The target is a tautomerase from the FCB group, with this sequence: MDRWGHWHRHITTDLVQTTRRVAMPYVNVRILKGRSREQKAQLVDVITTALADICNAPVAGTHVVIDEVDRENWAVAGQLVADRDG

The starting design is a 92-residue minibinder: GQIVASVTLPEDLIEIEFVFDEEGDESETPAEQAADAAEAFRRARRRLLERLRRAASKGDDSRDTRILLRALLRVLAVAYRIRRELERRRRQ

This is the structural model for those sequences.
Amino acid sequence: MDRWGHWHRHITTDLVQTTRRVAMPYVNVRILKGRSREQKAQLVDVITTALADICNAPVAGTHVVIDEVDRENWAVAGQLVADRDG
Amino acid sequence: GQIVASVTLPEDLIEIEFVFDEEGDESETPAEQAADAAEAFRRARRRLLERLRRAASKGDDSRDTRILLRALLRVLAVAYRIRRELERRRRQ
């Protein structure tokens, strides 16, 4: 099975190798506030590059949204993160 | 057809959700079709681990930096799982 798959992966085939691929990825990153802009830029770059390199996702269609959450808006075991601090 | 995957690091309070459309079979470029997922994963992981080593040697290994690098390693694993799922669906 895979002997032909290796050859076909290096050569474009239209019929048998018409495979589903990732298109137009949407990525939502939810994290607590506190990261620098540089850290967030790195995060976006690695995510986008990983999807392109590993999943063949198109870079131009990849959306990464960083949803920063205040500690008063995130709860664990029924308790706000903000309420855990001294 | 969508694929949904997530990375959750609950102790670090990080959640990353991936939503992908499977359509566009015939629109991929030849370069995209030539990529080897396992080699791409190993290369990406090597680069990320090198970034961690570089940060540690410069004394720039804050807890936030380590948490982000841990999350990104999990992202690579999820990307690899997504690729394997796409290959599996092709065989169906």

The binder's second strand pairs with a target strand through backbone hydrogen bonds to the target's Tyr26, Asn28 and Arg30. The binder's two helices lie against the target helix running from Gln39 to Cys55. All structures and outcomes here are computed, and none has been checked by experiment. Each trial mutates the reference, the best binder so far.

## Trial 1: Positions 24 and 80

What do Gly24Leu and Tyr80Phe do to affinity for the target?

Prediction: They raise it. On the second helix, Phe80 rests against the target's Ile54, which tyrosine only grazed, plausibly a better nonpolar match. Loop residue 24 trades a faint contact with the target's Arg21 for one with Asn56. The pose shifts, and binder Phe20 reaches the target's Cys55. Neither mutation is isolated, and both carry forward.

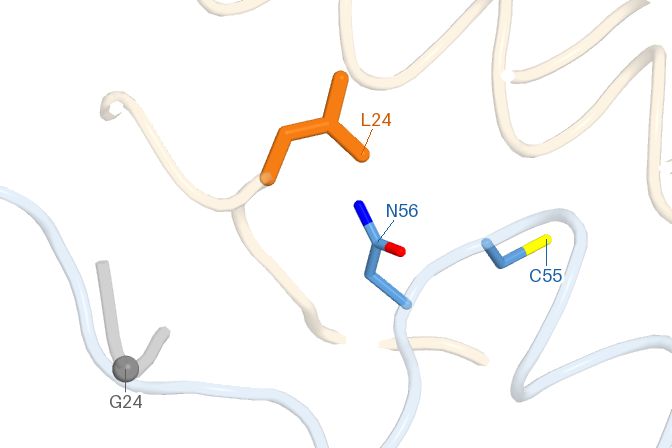
Gly24Leu near the target's Cys55 and Asn56, with the old binder overlaid on the new pose (old side chain gray, new orange, target blue). Each close-up shows one of several predicted models, with close polar atoms joined by dashes; some don't hold up in repeat predictions, and the text doesn't count them.

## Trial 2: Positions 13 and 76

Would swapping the reference for the Leu13Asp, Leu76His variant improve our hit?

Prediction: No, a large setback. No reliable pose emerges. Strand residue Leu13 sat against the target's Leu32, Trp74 and Val76, a greasy patch where a charge is probably costly. Leu76, on the second helix, only brushed the target's Ala50 and Ile54, though histidine may contribute.

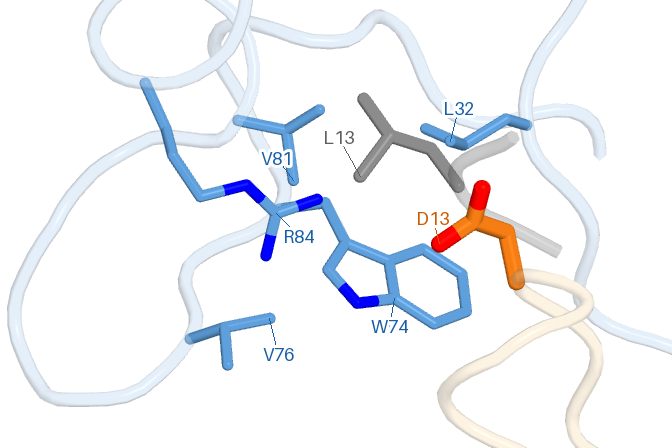
Leu13Asp with the target's Leu32, Trp74 and Val76.

## Trial 3: Positions 18 and 47

Are Phe18His and Arg47Gln tolerated without loss of affinity?

Prediction: No, much affinity is lost. The binder cannot be placed with confidence. Histidine puts a polar ring where strand residue Phe18 met the target's nonpolar Val27 and Leu51. Glutamine removes the charge behind a salt bridge from the first helix to the target's Asp53. Either could matter.

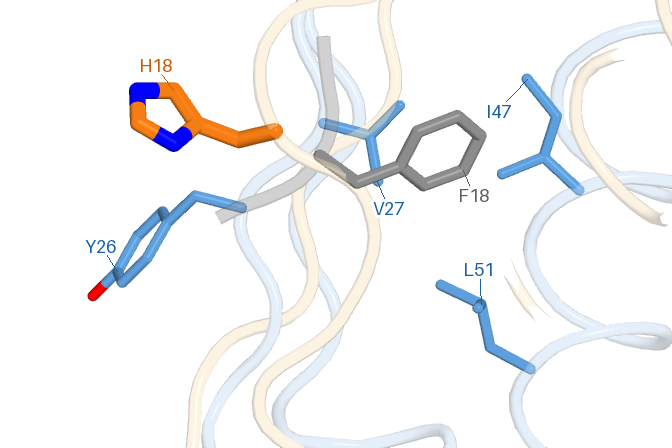
Phe18His, overlaid on the reference pose, with the target's Val27 and Leu51.

## Trial 4: Positions 13, 19, 20 and 22

Do Leu13Gly, Val19Thr, Phe20Tyr and Glu22Pro disrupt association with the target?

Prediction: No, association is essentially unaffected. Gly13 gives up the hydrophobic patch but makes a backbone hydrogen bond to the target's Leu32, perhaps in compensation. Thr19 preserves the strand pairing, and Tyr20 keeps the target's Pro25 and Ala57 while exchanging Cys55 for Met24. Loop position 22 makes no lasting contact either way. The reference stays.

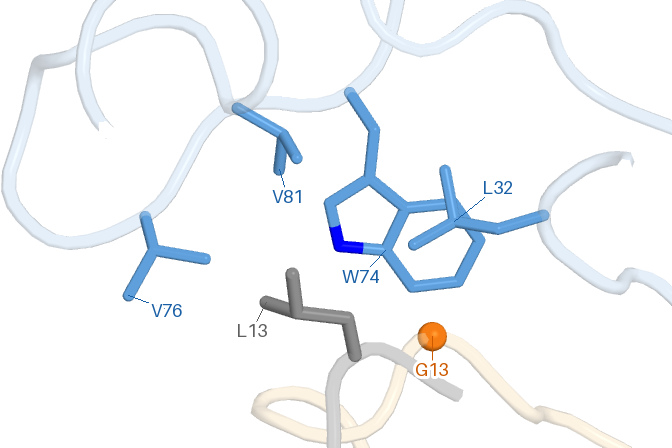
Leu13Gly with the target's Leu32, Trp74 and Val76.

## Trial 5: Positions 13 and 19

Does the Leu13Ile, Val19Thr variant represent an improvement in binding?

Prediction: No, a large regression. Ile13 still meets the target's Leu32 and Trp74, with Val81 replacing Val76, and Thr19 keeps its backbone bond. However, the pose shifts and binder Phe20 loses the target's Cys55 and Ala57. Thr19 was tolerated in trial 4, so isoleucine's branching near the backbone is a suspect, though unproven.

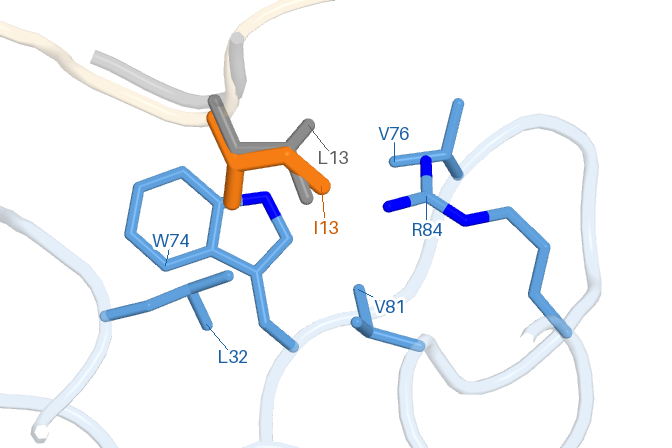
Leu13Ile with the target's Leu32, Trp74, Val76 and Val81.

## Trial 6: Positions 13, 19, 28 and 40

What do Leu13Phe, Val19Ile, Glu28Met and Ala40Gly do to affinity?

Prediction: They raise it. The broad Phe13 ring spans the target's Leu32, Trp74, Val76 and now Val81, while Ile19 adds side-chain contact with the target's Tyr26. Loop residue Met28 grazes the target's Asn56. Gly40 loosens its contact with the target's Asp53 and Ile54, perhaps letting the first helix settle differently: binder Arg43 gains a salt bridge to Asp53, and binder Asp36 a hydrogen bond to Asn56. Credit cannot be divided, and all four enter the reference.

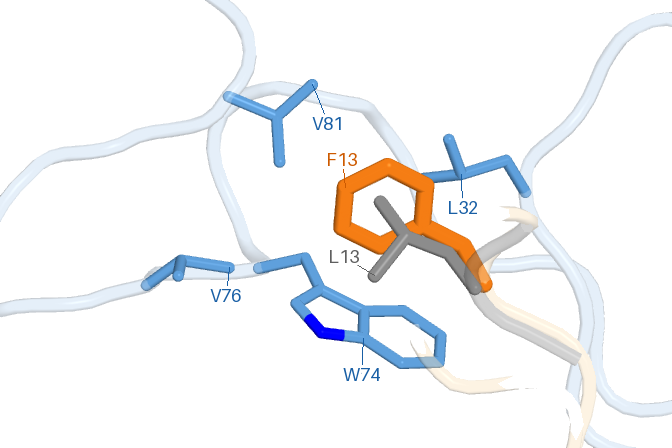
Leu13Phe with the target's Leu32, Trp74, Val76 and Val81.

## Trial 7: Positions 15, 16, 17 and 41

Would adopting Glu15Asp, Ile16Val, Glu17Ala and Phe41Asn improve our hit?

Prediction: No, a major setback. No dependable pose remains. Three consecutive strand side chains shrink, which may weaken Glu15's salt bridge to the target's Arg30, Ile16's contact with Val29 and the strand's pairing at Asn28. Binder Phe41 hardly reached the target's Ile54, but may support the fold from the first helix.

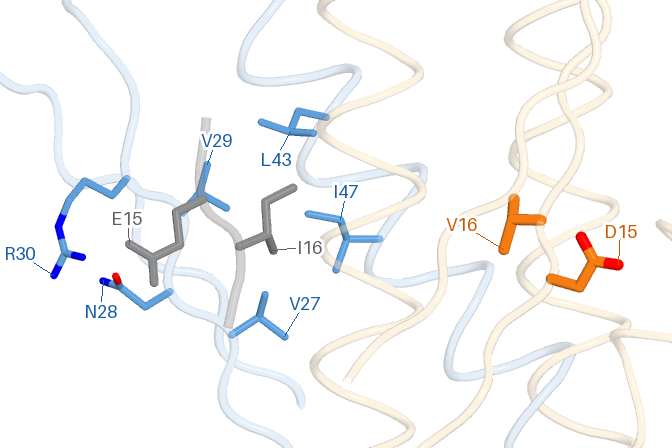
Ile16Val and Glu15Asp, overlaid on the reference pose, with the target's Val29 and Arg30.

## Trial 8: Positions 20, 47, 72 and 79

Are Phe20Tyr, Arg47Glu, Leu72Glu and Ala79Leu tolerated without loss of affinity?

Prediction: Yes, with affinity about unchanged. Tyr20 adds a hydrogen bond to the target's Cys55 backbone. On the second helix, Leu79 extends from the target's Ile54 to Ala50, Leu51 and Cys55, while Glu72 retains Leu43 and Val46. Glu47 replaces a salt bridge with a like charge near the target's Asp53. Gains and losses may cancel, and none of these mutations is kept. That bridge seems dispensable here, which points toward His18 in trial 3.

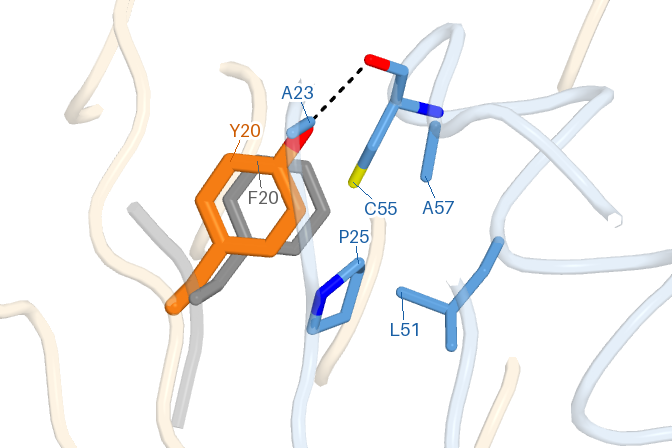
Phe20Tyr with the target's Pro25, Leu51, Cys55 and Ala57.

## Trial 9: Positions 37 and 72

Do Ala37Gly and Leu72Met disrupt association?

Prediction: No, association is much the same. Flexible, nonpolar methionine covers the target's Gln42, Leu43 and Val46 as leucine did. Position 37, on the first helix, has no regular target contact in either form. The reference is retained.

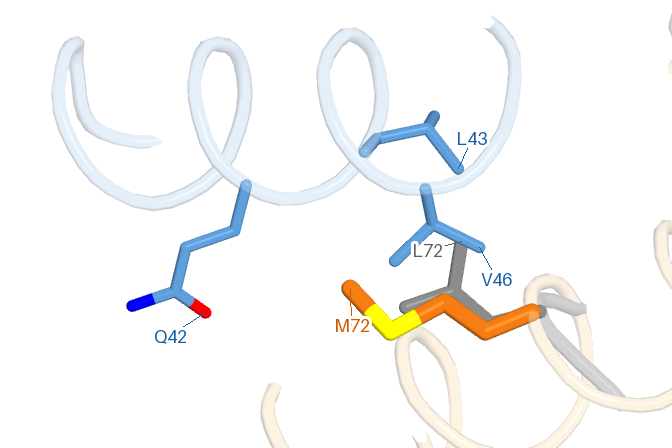
Leu72Met with the target's Gln42, Leu43 and Val46.

## Trial 10: Positions 13, 18, 20 and 68

Does the Phe13Met, Phe18Met, Phe20Gln, Leu68Lys variant bind better?

Prediction: No, far worse. The complex has no trustworthy pose. The strand loses three aromatic rings that covered hydrophobic target surface, and the second helix gains a charge where Leu68 met the target's Gln39 and Leu43. The combined loss of nonpolar contact is a likely cause.

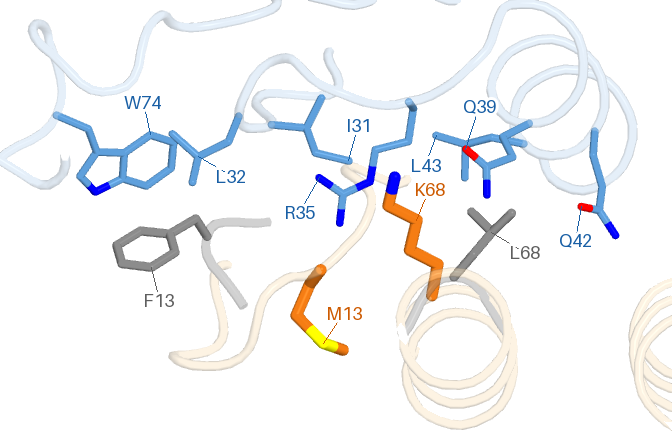
Phe13Met and Leu68Lys, overlaid on the reference pose, with the target's Leu32, Gln39, Leu43 and Trp74.

## Trial 11: Positions 18, 21, 24 and 41

How do Phe18Leu, Asp21Trp, Leu24Tyr and Phe41Ile affect affinity?

Prediction: They lower it sharply. Leu18 keeps the target's Val27 and Leu51, while Ile41 loses a faint contact. In the loop, Trp21 engages the target's Ala23 and Met24, and Tyr24 moves to Thr18 and Arg20. Binder Phe20 meanwhile leaves the target's Leu51, Cys55 and Ala57, suggesting that the new loop contacts cost more valuable ones.

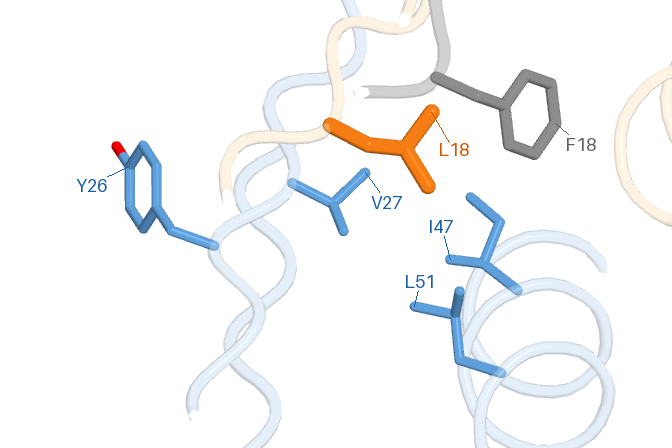
Phe18Leu with the target's Val27 and Leu51.

## Trial 12: Positions 13, 19, 28 and 72

Would switching to Phe13Gly, Ile19Thr, Met28Pro and Leu72Ile improve our hit?

Prediction: No, a severe setback. Gly13 and Thr19 make backbone bonds but surrender side-chain contact with the target's Trp74 patch and Tyr26. Pro28 has no lasting contact, and Ile72 retains only the target's Val46. Gly13 and Thr19 were tolerated in trial 4, but here they replace larger side chains and have different companions.

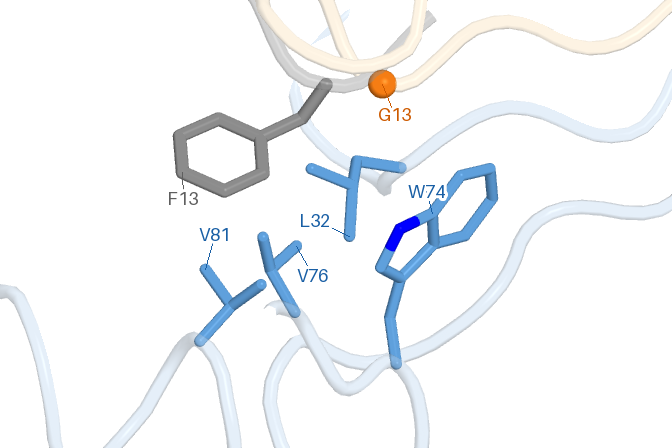
Phe13Gly with the target's Leu32, Trp74, Val76 and Val81.

## Trial 13: Positions 14, 36, 51 and 80

Are Ile14Gln, Asp36Phe, Arg51Asp and Phe80Pro tolerated without loss of affinity?

Prediction: No, affinity falls steeply. No credible pose is found. Gln14 makes a strand contact with the target's Ile31 polar, and Phe36 cannot repeat aspartate's hydrogen bond to the target's Asn56. Asp51, on the first helix, would repel the target's Asp45, which arginine attracted. Pro80 may also distort the second helix. No single cause can be picked out.

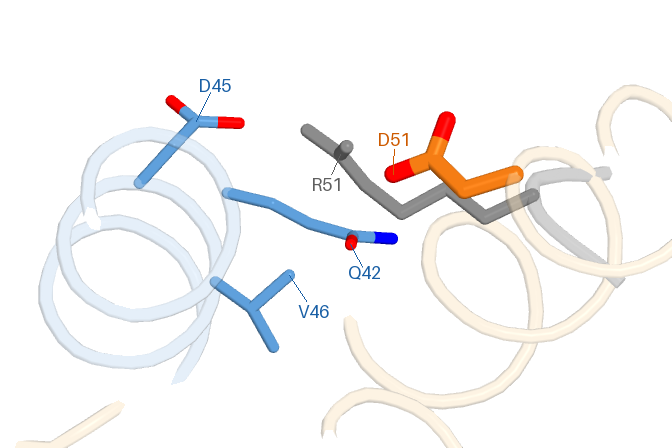
Arg51Asp, overlaid on the reference pose, with the target's Gln42, Asp45 and Val46.

## Trial 14: Positions 2, 13, 52 and 83

Do Gln2Leu, Phe13Gly, Leu52Tyr and Arg83Met disrupt association?

Prediction: Yes, association is weakened. Gly13 again trades the ring's contacts for a backbone bond. On the second helix, Met83 still touches the target's Ile54 and Cys55 but loses arginine's hydrogen bond to the Ile54 backbone. Binder Phe20 also leaves the target's Leu51, Cys55 and Ala57. Any of these losses may contribute, while positions 2 and 52 make no consistent contact.

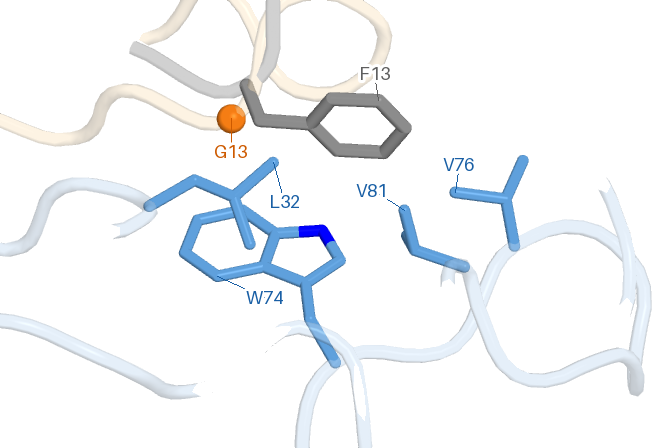
Phe13Gly beside the target's Leu32, Trp74, Val76 and Val81.

## Trial 15: Positions 21 and 36

Does the Asp21Trp, Asp36Ile variant represent an improvement in binding?

Prediction: No, a large regression. Trp21, replacing an aspartate without a regular partner, again engages the target's Ala23 and Met24. Ile36 loses the hydrogen bond to the target's Asn56 and only skims Asp53. Both Trp21 variants fare poorly despite added contacts, so the contacts alone do not explain the result.

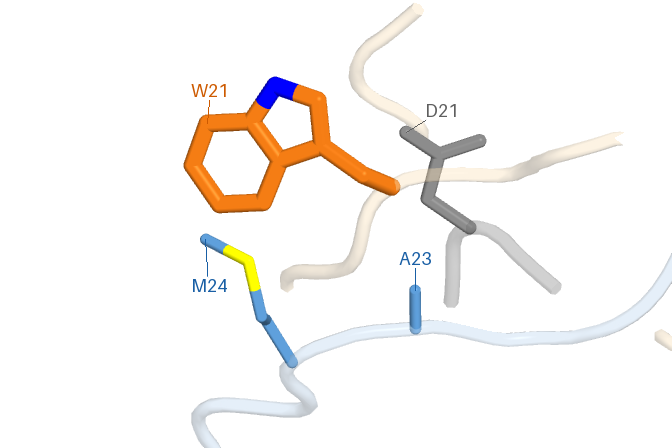
Asp21Trp with the target's Ala23 and Met24.

## Trial 16: Positions 24 and 43

What do Leu24Asn and Arg43Glu do to affinity?

Prediction: They lower it. Glu43 cannot form arginine's salt bridge to the target's Asp53. Asn24 drifts from the target's Cys55 and Asn56 toward Thr18, Thr19 and Arg20, and binder Phe20 loses the target's Leu51. Either the charge reversal or the displaced loop could be responsible.

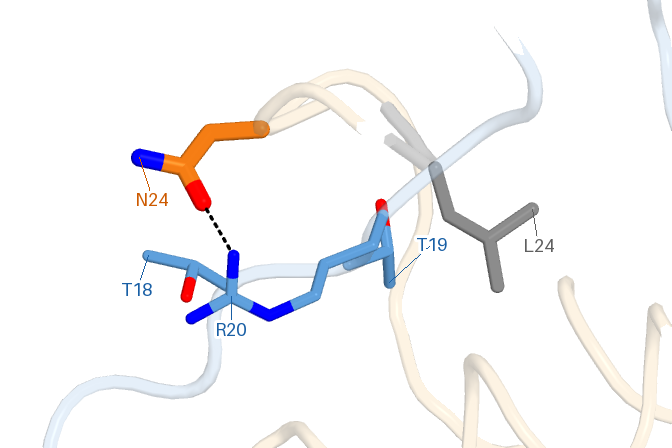
Leu24Asn near the target's Thr18, Thr19 and Arg20, with the old binder overlaid on the new pose.

## The final design

The best design overall comes from trial 6 and carries Leu13Phe, Val19Ile, Gly24Leu, Glu28Met, Ala40Gly and Tyr80Phe. Its interface is confidently modelled, and its predicted binding is far better than at the start.

Final sequence: GQIVASVTLPEDFIEIEFIFDEELDESMTPAEQAADAAEGFRRARRRLLERLRRAASKGDDSRDTRILLRALLRVLAVAFRIRRELERRRRQ

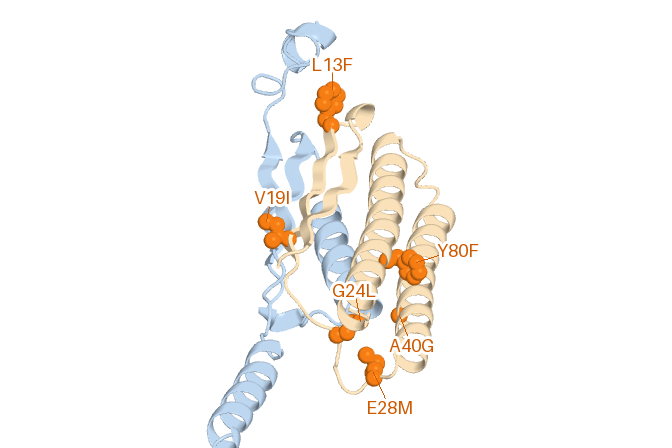
The final complex, with the target pale blue, the binder pale orange and the mutated side chains as orange spheres.

## What this target wants

The predictions favor a binder strand paired along the target's Tyr26 to Arg30, with Glu15 facing Arg30 and nonpolar side chains at binder positions 14, 16 and 19. They favor phenylalanine at 13 over the target's Trp74 patch, phenylalanine at 18 against Val27 and Leu51, and phenylalanine or tyrosine at 20 near Pro25 and Cys55.

Along the target's helix, they favor nonpolar contact from binder positions 68, 72, 75, 79 and 82, although 72 accepts methionine and, in one combination, glutamate. Binder Arg43 and Arg51 complement the target's Asp53 and Asp45, while binder Asp36 and Arg83 supply hydrogen bonds.

Because mutations came in groups, the cautions are inferences. The predictions disfavor aspartate or isoleucine at 13, histidine at 18, tryptophan at 21, acids at 43 or 51, proline within the second helix, and changes that draw Phe20 away from the target's Leu51.